The target is a NUDIX hydrolase from Pseudomonadota.

Target sequence, possibly a single domain: MSNSNLVDLTIQVHHMTDRADLVSDTGETDDAVWLPLSQCEVLQRPNCMAVVTMPEWLAVERGLV

Starting antibody Fv, numbered sequentially along each chain: VH: QVQLQQWGAGLLKPSETLSLTCGVYGESLSRYLWSWVRQPPGKRLEWIGEIDHNGITFYHPSLKSRVTISLDMSKNQFSLNLTSVTAADTAVYFCARLRVRRGFASDPWGQGTLVTVSS VL: DIQMTQSPSFVSASVGDRVTITCRASQGIISPVAWYQQKPGKAPKLVIYAASTLQSGVPSRFSGSGSGTEFTLTISSLQPEDFATYYCQHDYQYVSFGQGTKLEIK

In silico complex, binder last:
């Protein structure tokens, strides 16, 4: 696990499953993407928001950065 | 190695605004979540709030009406303002990068600033 | 609000003793906890994260366990440098800390 490649993102959670969360950085469901929970650490926040820690490559791949 | 250095006034009168700044060295603010925590003398640590690189904040509900955390990306600094202080706000204030899941190579905390509110 | 309760509040122990500190949440949480060590006049230092994972540079005599509402920190053989106050932290909606457990030399 490489700590130099991790990023923290504050995102809106639209839907949760036991394996993945549907999220957006805009709050719009039309922009939402799936994040695999196996690659992410999720810290829940109020109003269906979360701080998600993930590898930078995943954030780039999913258009979150 | 990541280091946090903090500064600001340590002696306040009731009703003044507490203002502290945290400088981050050895790493950019742009990747992580940054937090303020305080500790009243002899009491537990109390989380104040946090900010991400986009300026999105969350605050503890008991402080939300009085607290503002902000960024200065050009200086790689983040700051705490707490308005309308009372003696109950006397504490050591820390800036930090907090984690509960994945560990970083370090868990940097600032050196702490004792803020005393005179009664 | 989720309340965090540590027990015991104080431990008086001798070098070589096994010490266990418990942190309980007032309701079930899905986020694991972290444990911090704090010595007087110093910032807290991370010991355990993700309930059971040892932070880099922390001696292996420290271990953590637990899930749901109950989490423990164990020091298997107490050393002189371990006398400190220990806090649990967990993160659900807001960050919360336990009230602390002060570990003193007997």
């Amino acid at each position: 696990m490489s700590n130099s490649n991790l990023v923290d993102l504050t995102i809106q959670v639209h839907h949760m499953t036991d394996r993945a969360d549907l999220v957006s950085d805009t709050g719009e469901t039309d922009d939402a993407v799936w994040l695999p929970l196996s690659q992410c650490e999720v810290l829940q926040r109020p109003n269906c928001m979360a701080v998600v820690t993930m590898p930078e490559w995943l954030a780039v791949e999913r258009g979150l950065v | 190695q990541v280091q946090l250095q903090q500064w600001g006034a340590g002696l306040l009168k009731p009703s003044e605004t507490l203002s502290l700044t945290c400088g981050v060295y050895g790493e950019s603010l742009s990747r992580y979540l940054w937090s303020w925590v305080r500790q009243p003398p002899g009491k537990r640590l109390e989380w104040i709030g946090e900010i991400d690189h986009n300026g999105i904040t969350f605050y503890h509900p008991s402080l939300k009406s009085r607290v503002t955390i902000s960024l200065d990306m050009s200086k790689n600094q983040f700051s705490l303002n707490l308005t309308s202080v009372t003696a109950a706000d006397t504490a050591v204030y820390f800036c930090a990068r907090l984690r509960v899941r994945r560990g970083f190579a370090s868990d940097p905390w600032g050196q702490g600033t004792l803020v005393t509110v005179s009664s | 609000d989720i309340q965090m309760t540590q027990s015991p509040s104080f431990v008086s122990a001798s070098v070589g003793d096994r010490v266990t500190i418990t942190c309980r949440a007032s309701q079930g949480i899905i986020s694991p906890v972290a444990w911090y060590q704090q010595k007087p006049g110093k910032a807290p230092k991370l010991v355990i994260y993700a309930a059971s994972t040892l932070q880099s540079g922390v001696p292996s005599r420290f271990s953590g366990s637990g899930s749901g509402t109950e989490f423990t920190l164990t020091i298997s053989s107490l050393q002189p440098e371990d006398f400190a106050t220990y806090y649990c932290q967990h993160d659900y909606q807001y960050v919360s800390f336990g009230q602390g457990t002060k570990l003193e030399i007997k």

None of these binders was made or assayed, and all structures and binding effects are computed predictions.

The first variant carried heavy-chain Arg99Asn, in CDR-H3. The arginine formed a salt bridge with target Glu41 and a hydrogen bond with Thr53. The substitution was predicted to diminish binding greatly, and no reliable pose emerged. A short, neutral amide probably could not replace the reach and charge that arginine supplied in this arrangement.

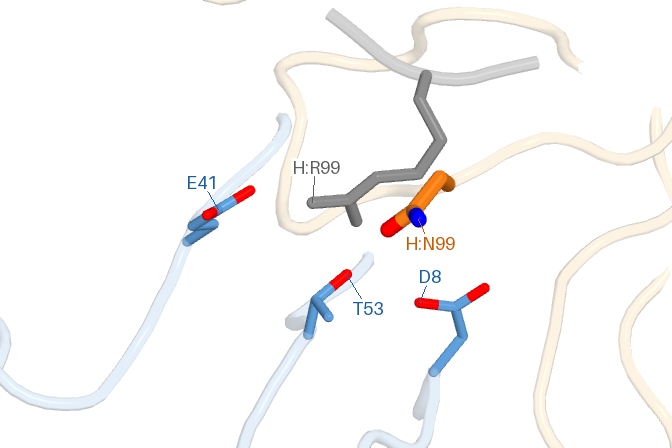
Heavy-chain Arg99Asn, laid onto the earlier pose near target Asp8, Glu41 and Thr53, with the old side chain gray, the new one orange and target residues blue. In every panel, a dashed line is a polar contact in that particular model; only those that persist from model to model count as bonds in the text.

Light-chain Tyr94Phe removed the hydroxyl from a CDR-L3 ring that lay against target Pro46. Predicted affinity was essentially unchanged. Phenylalanine kept the proline contact, suggesting that the ring mattered more than its hydroxyl. The starting design remained the template, the best design so far and the basis for further substitutions.

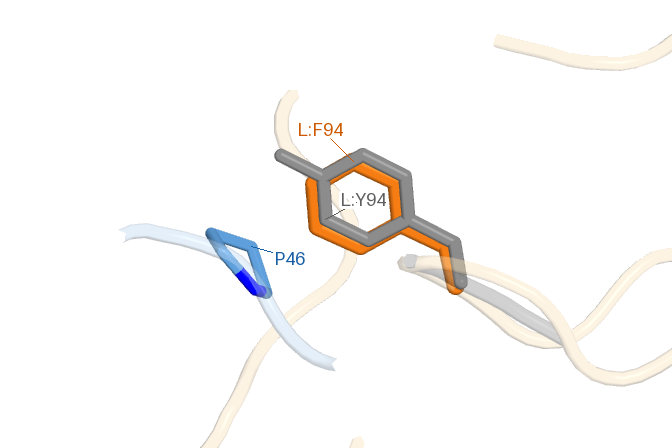
Light-chain Tyr94Phe beside target Pro46.

In CDR-H1, heavy-chain Tyr32Asp replaced a ring that only grazed target Asn3, Leu6 and Asp8. The modelled interface neither improved nor deteriorated appreciably. The new carboxylate sat near the like charge of Asp8, so the tyrosine had probably contributed little, or any relief from removing it was offset by repulsion.

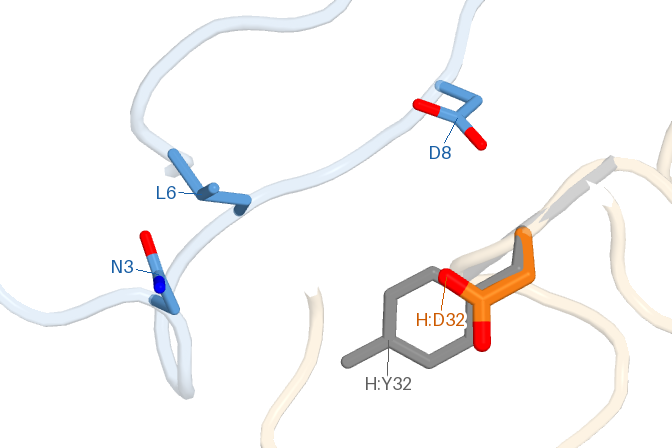
Heavy-chain Tyr32Asp with target Asn3, Leu6 and Asp8.

Light-chain Gln93Tyr altered a CDR-L3 residue that rested on target Arg45 and shared a backbone-to-backbone hydrogen bond with Gln44. The variant was predicted to bind about as well as the template. Tyrosine preserved that bond, which needs no particular side chain, and spread across Gln44, Arg45 and Pro46. Elsewhere, heavy-chain Arg102 gained a hydrogen bond to the target Ser38 backbone while heavy-chain Arg99 lost its bond to Thr53, and these changes may have balanced out.

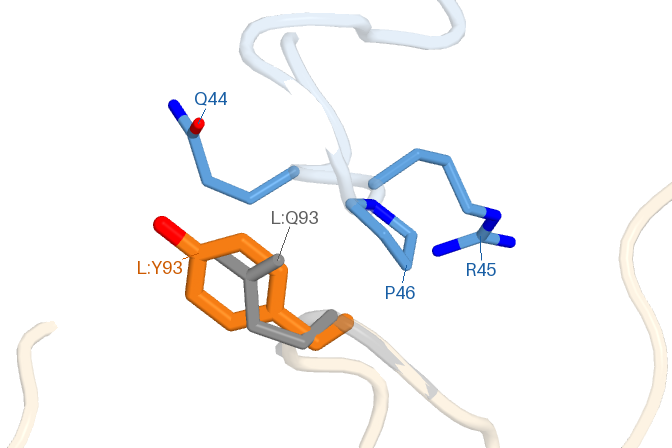
Light-chain Gln93Tyr against target Gln44, Arg45 and Pro46.

Heavy-chain Arg99Ser put a small alcohol in place of the arginine that engaged target Glu41 and Thr53. This was expected to hurt binding. The complex could not be modelled with confidence, as with asparagine, which suggested that this template relied on the long, charged side chain.

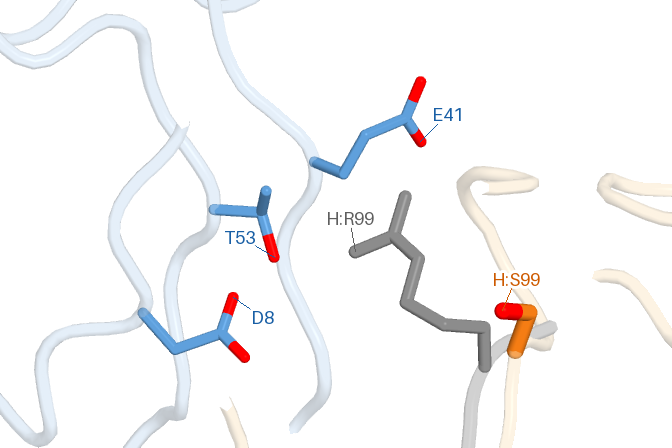
Heavy-chain Arg99Ser with target Asp8, Glu41 and Thr53.

Heavy-chain Phe104Tyr added a hydroxyl to a CDR-H3 ring in contact with target Leu6. Predicted affinity held steady. The ring stayed on Leu6 and the hydroxyl bonded to Asp8, while heavy-chain Arg31 lost touch with target Asn5. A new hydrogen bond often yields little because both partners must give up water, and that may have applied here.

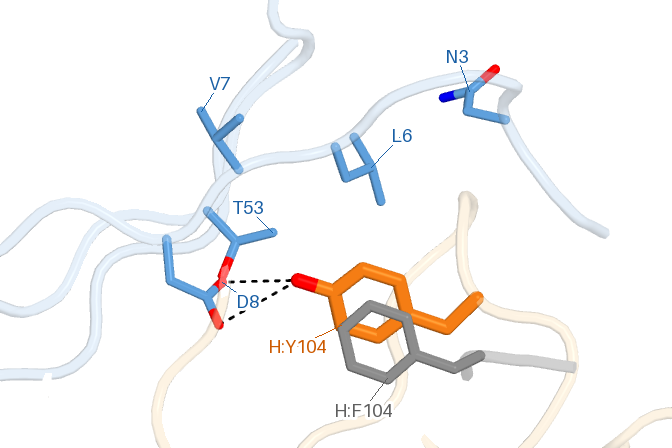
Heavy-chain Phe104Tyr among target Asn3, Leu6, Val7, Asp8 and Thr53.

Heavy-chain Tyr32Gly removed the side chain that brushed target Asn3, Leu6 and Asp8. The substitution was predicted to boost binding, and the variant became the template. The Gly32 backbone formed a hydrogen bond with Asp8. Neighboring heavy-chain Arg31 gave up its contact with target Asn5 and its bonds to the Ser4 and Leu6 backbone, settling against Leu6 and Asp8 and forming a salt bridge with the latter. Since aspartate had brought no such benefit, glycine's flexibility and lack of charge probably let the loop fit around Asp8.

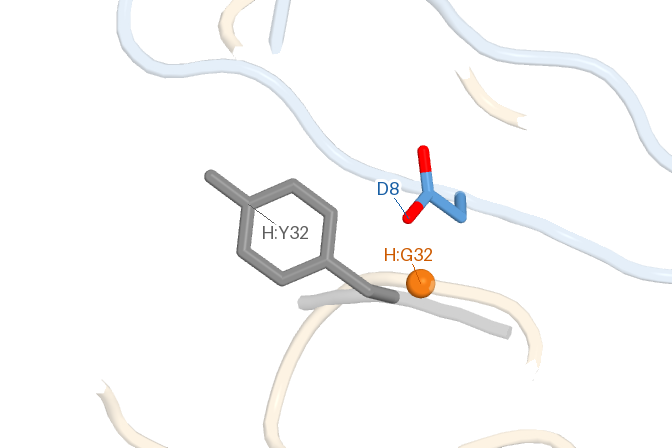
Heavy-chain Tyr32Gly at target Asp8, with the old binder laid onto the new pose.

Heavy-chain Arg31Trp exchanged that CDR-H1 arginine, with its Leu6 contact and Asp8 salt bridge, for a large aromatic residue. The modelled interface deteriorated sharply. Tryptophan lay against target Val7, Leu9 and Val65 and made a backbone-to-backbone bond with Asp8, but the salt bridge and the bond from heavy-chain Gly32 disappeared. The hydrophobic contacts apparently could not compensate for losing those polar interactions.

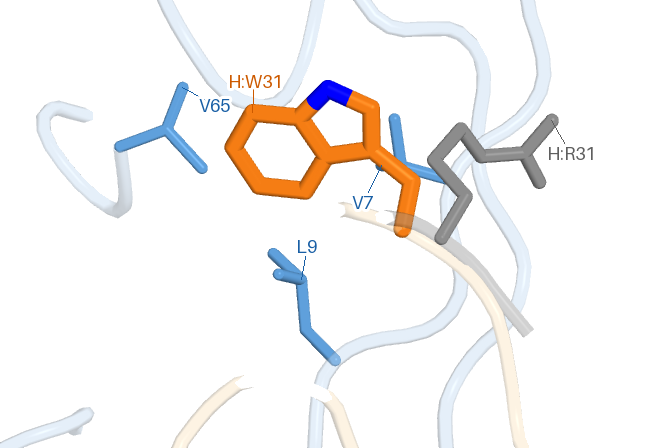
Heavy-chain Arg31Trp with target Val7, Leu9 and Val65, the old binder laid onto the new pose.

Light-chain Asp91Asn neutralized a CDR-L3 carboxylate that formed a salt bridge with target Arg45. The variant was predicted to bind far worse. Asparagine still hydrogen-bonded to Arg45 and touched Leu43, but heavy-chain Arg31 lost its hold on Leu6 and Asp8, where heavy-chain Arg99 now formed a salt bridge. Because the two side chains are nearly the same size, the missing charge was the likely cause.

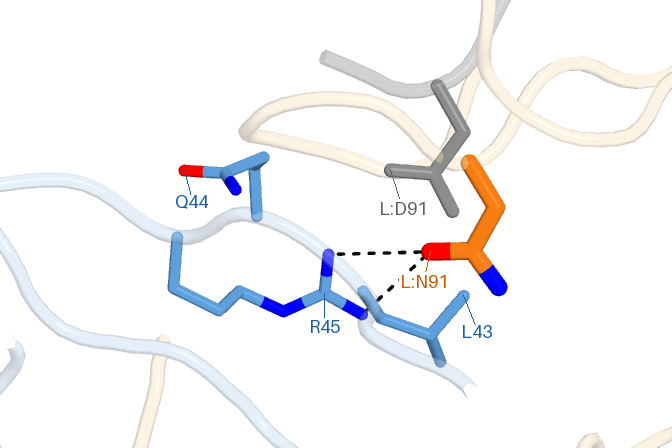
Light-chain Asp91Asn with target Leu43, Gln44 and Arg45.

Light-chain Val95Thr introduced a hydroxyl at a CDR-L3 position that scarcely reached target Arg45. Predicted affinity decreased steeply. Threonine made the same marginal contact, so the local contacts did not explain the result. Farther away, heavy-chain Arg101 and Arg102 gained contacts along target Glu41 to Leu43, and heavy-chain Arg31 released Leu6 and Asp8, hinting at an indirect effect on how the loops were seated.

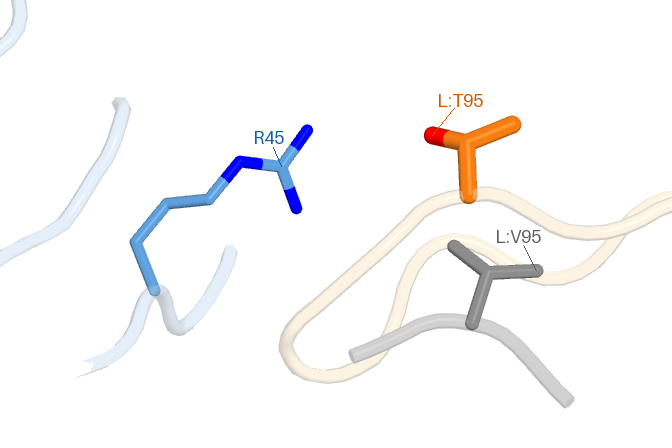
Light-chain Val95Thr near target Arg45.

With light-chain Asp91Glu, the acidic partner of target Arg45 grew by one methylene group. This was expected to hurt binding severely. No dependable pose was obtained. Charge alone seemed insufficient, perhaps because the longer side chain could not place its carboxylate in the same spot.

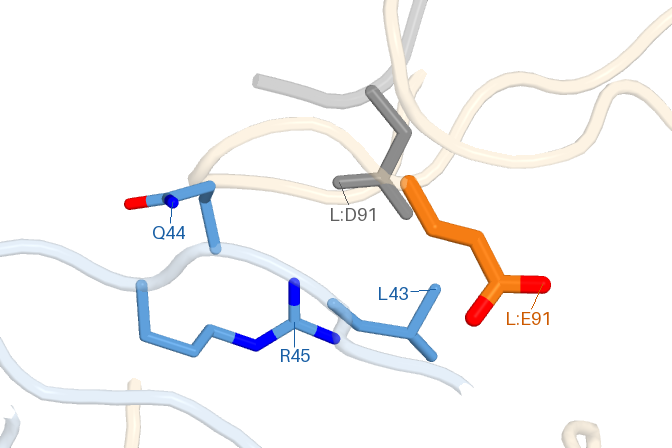
Light-chain Asp91Glu with target Leu43, Gln44 and Arg45.

Light-chain Asp91Leu offered target Arg45 a branched hydrocarbon in place of its salt-bridge partner. Binding was predicted to diminish greatly, and the pose was again uncertain. Leucine can neither balance a guanidinium charge nor accept its hydrogen bonds. Together, the substitutions at this position implied a need for both the charge and the short reach of aspartate.

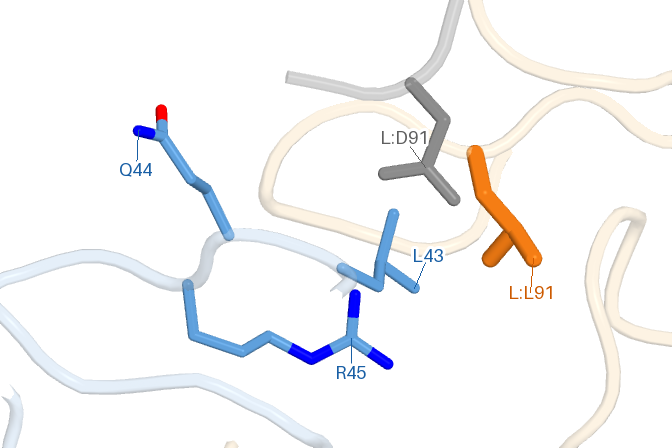
Light-chain Asp91Leu with target Leu43, Gln44 and Arg45.

In CDR-H2, heavy-chain Phe58Leu replaced a ring that spanned target Thr10, Arg45, Pro46 and Met49. The modelled interface deteriorated markedly. Leucine reached only Arg45 and Pro46, the binder shifted, and heavy-chain Arg31 lost Leu6 and Asp8. New contacts from heavy-chain Asp52, Arg101 and Arg102 did not make up the difference. The broad, flat ring probably steadied the complex by covering a patch too wide for leucine.

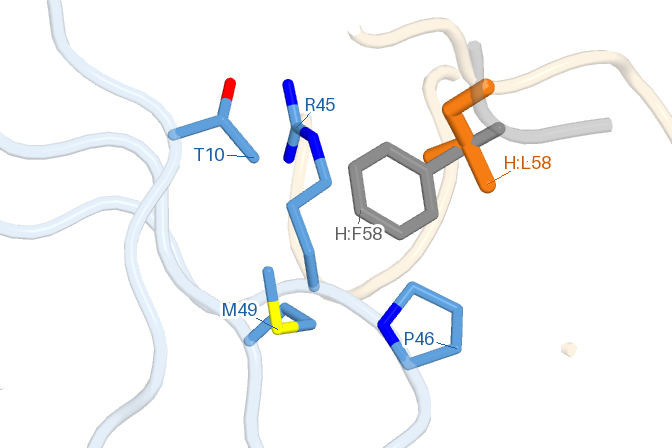
Heavy-chain Phe58Leu with target Thr10, Arg45, Pro46 and Met49.

Heavy-chain Arg31Lys retained a positive charge at the position that lay on target Leu6 and paired with Asp8. The variant was predicted to bind much worse. Lysine hardly contacted either residue, and the heavy-chain Gly32 bond to Asp8 was lost, as it had been with tryptophan. The site seemed to need the planar guanidinium group, which can both pack against a surface and donate hydrogen bonds to a carboxylate.

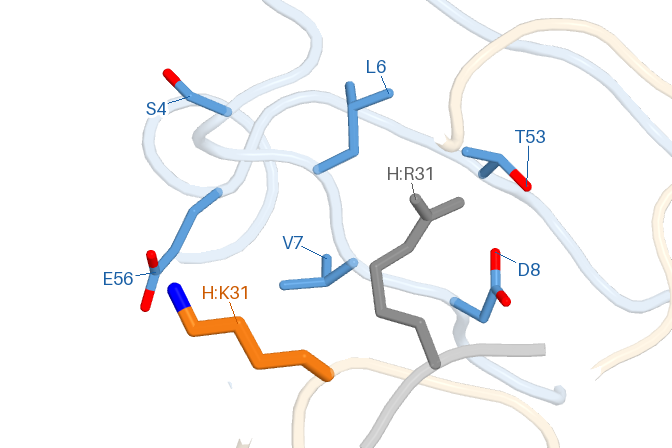
Heavy-chain Arg31Lys with target residues including Leu6, Asp8 and Glu56.

Heavy-chain Arg99Asn was then made in the Gly32 template, where the arginine rested against target Leu43 and no longer bonded to Glu41 or Thr53. Predicted affinity increased greatly, and this variant became the template. Asparagine only skimmed Leu43 and Arg45, while heavy-chain Arg102 gained contact with Glu41. The same substitution had been strongly unfavorable in the starting design. Without its salt bridge, Arg99 may have become a bulky, unpaired charge near target Arg45, and removing it may have let CDR-H3 settle.

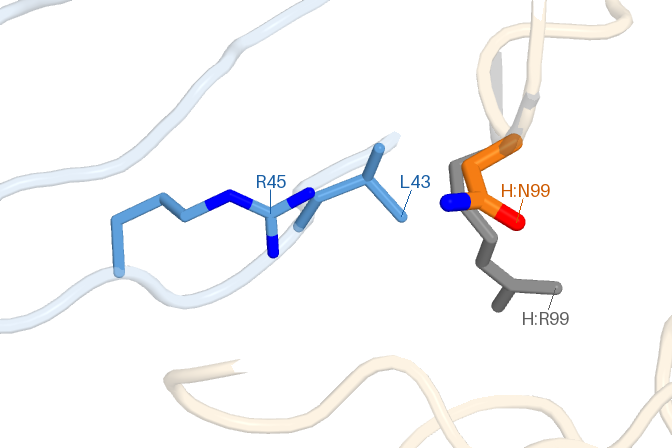
Heavy-chain Arg99Asn near target Leu43 and Arg45.

Heavy-chain Leu33Gly deleted a CDR-H1 side chain that packed against target Val51. The substitution was expected to hurt binding badly. The binder adopted a different pose, with glycine only just reaching Leu43. Unlike the tyrosine once beside it, this leucine probably provided a hydrophobic support that held the loop in position.

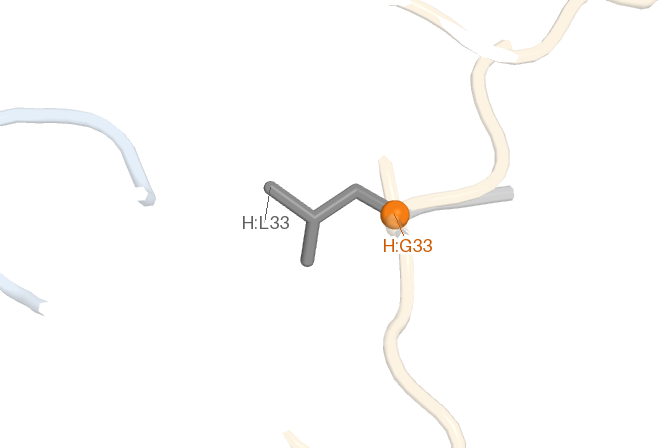
Heavy-chain Leu33Gly, with the old binder laid onto the new pose and no target residue close enough to draw.

The best design carried heavy-chain Tyr32Gly and Arg99Asn. It had a confidently modelled interface and was predicted to bind far better than the starting antibody.

Final sequence: VH: QVQLQQWGAGLLKPSETLSLTCGVYGESLSRGLWSWVRQPPGKRLEWIGEIDHNGITFYHPSLKSRVTISLDMSKNQFSLNLTSVTAADTAVYFCARLNVRRGFASDPWGQGTLVTVSS VL: DIQMTQSPSFVSASVGDRVTITCRASQGIISPVAWYQQKPGKAPKLVIYAASTLQSGVPSRFSGSGSGTEFTLTISSLQPEDFATYYCQHDYQYVSFGQGTKLEIK

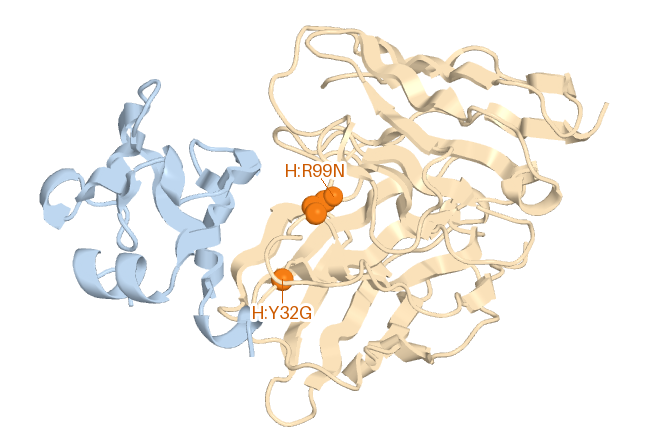
The final complex, with the target pale blue, the binder pale orange and side chains that differ from the start as orange spheres.

The predictions favored a binder that met target Asp8 and Arg45 with precisely shaped opposite charges. Asp8 was best served by arginine at heavy-chain 31 and the backbone of glycine at 32. Arg45 called for aspartate at light-chain 91 and also paired with heavy-chain Glu50, which was never varied. Nonpolar support came from phenylalanine at heavy-chain 58, covering target Thr10, Arg45, Pro46 and Met49, and from leucine at heavy-chain 33 on Val51. Heavy-chain Asp52 and Ile56 at target Thr10, and heavy-chain Arg102 across Leu6, Gln39, Glu41 and Thr53, also contributed contacts but were not substituted.

In the starting design, light-chain 93 and 94 and heavy-chain 104 accepted the aromatic replacements tried, without predicted gain. The models argued against shrinking the nonpolar supports, making light-chain Val95 polar, or treating lysine and glutamate as equivalents of arginine and aspartate. At heavy-chain 99, they favored arginine while it paired with target Glu41, and the smaller, neutral asparagine once Gly32 was present and that pairing was gone.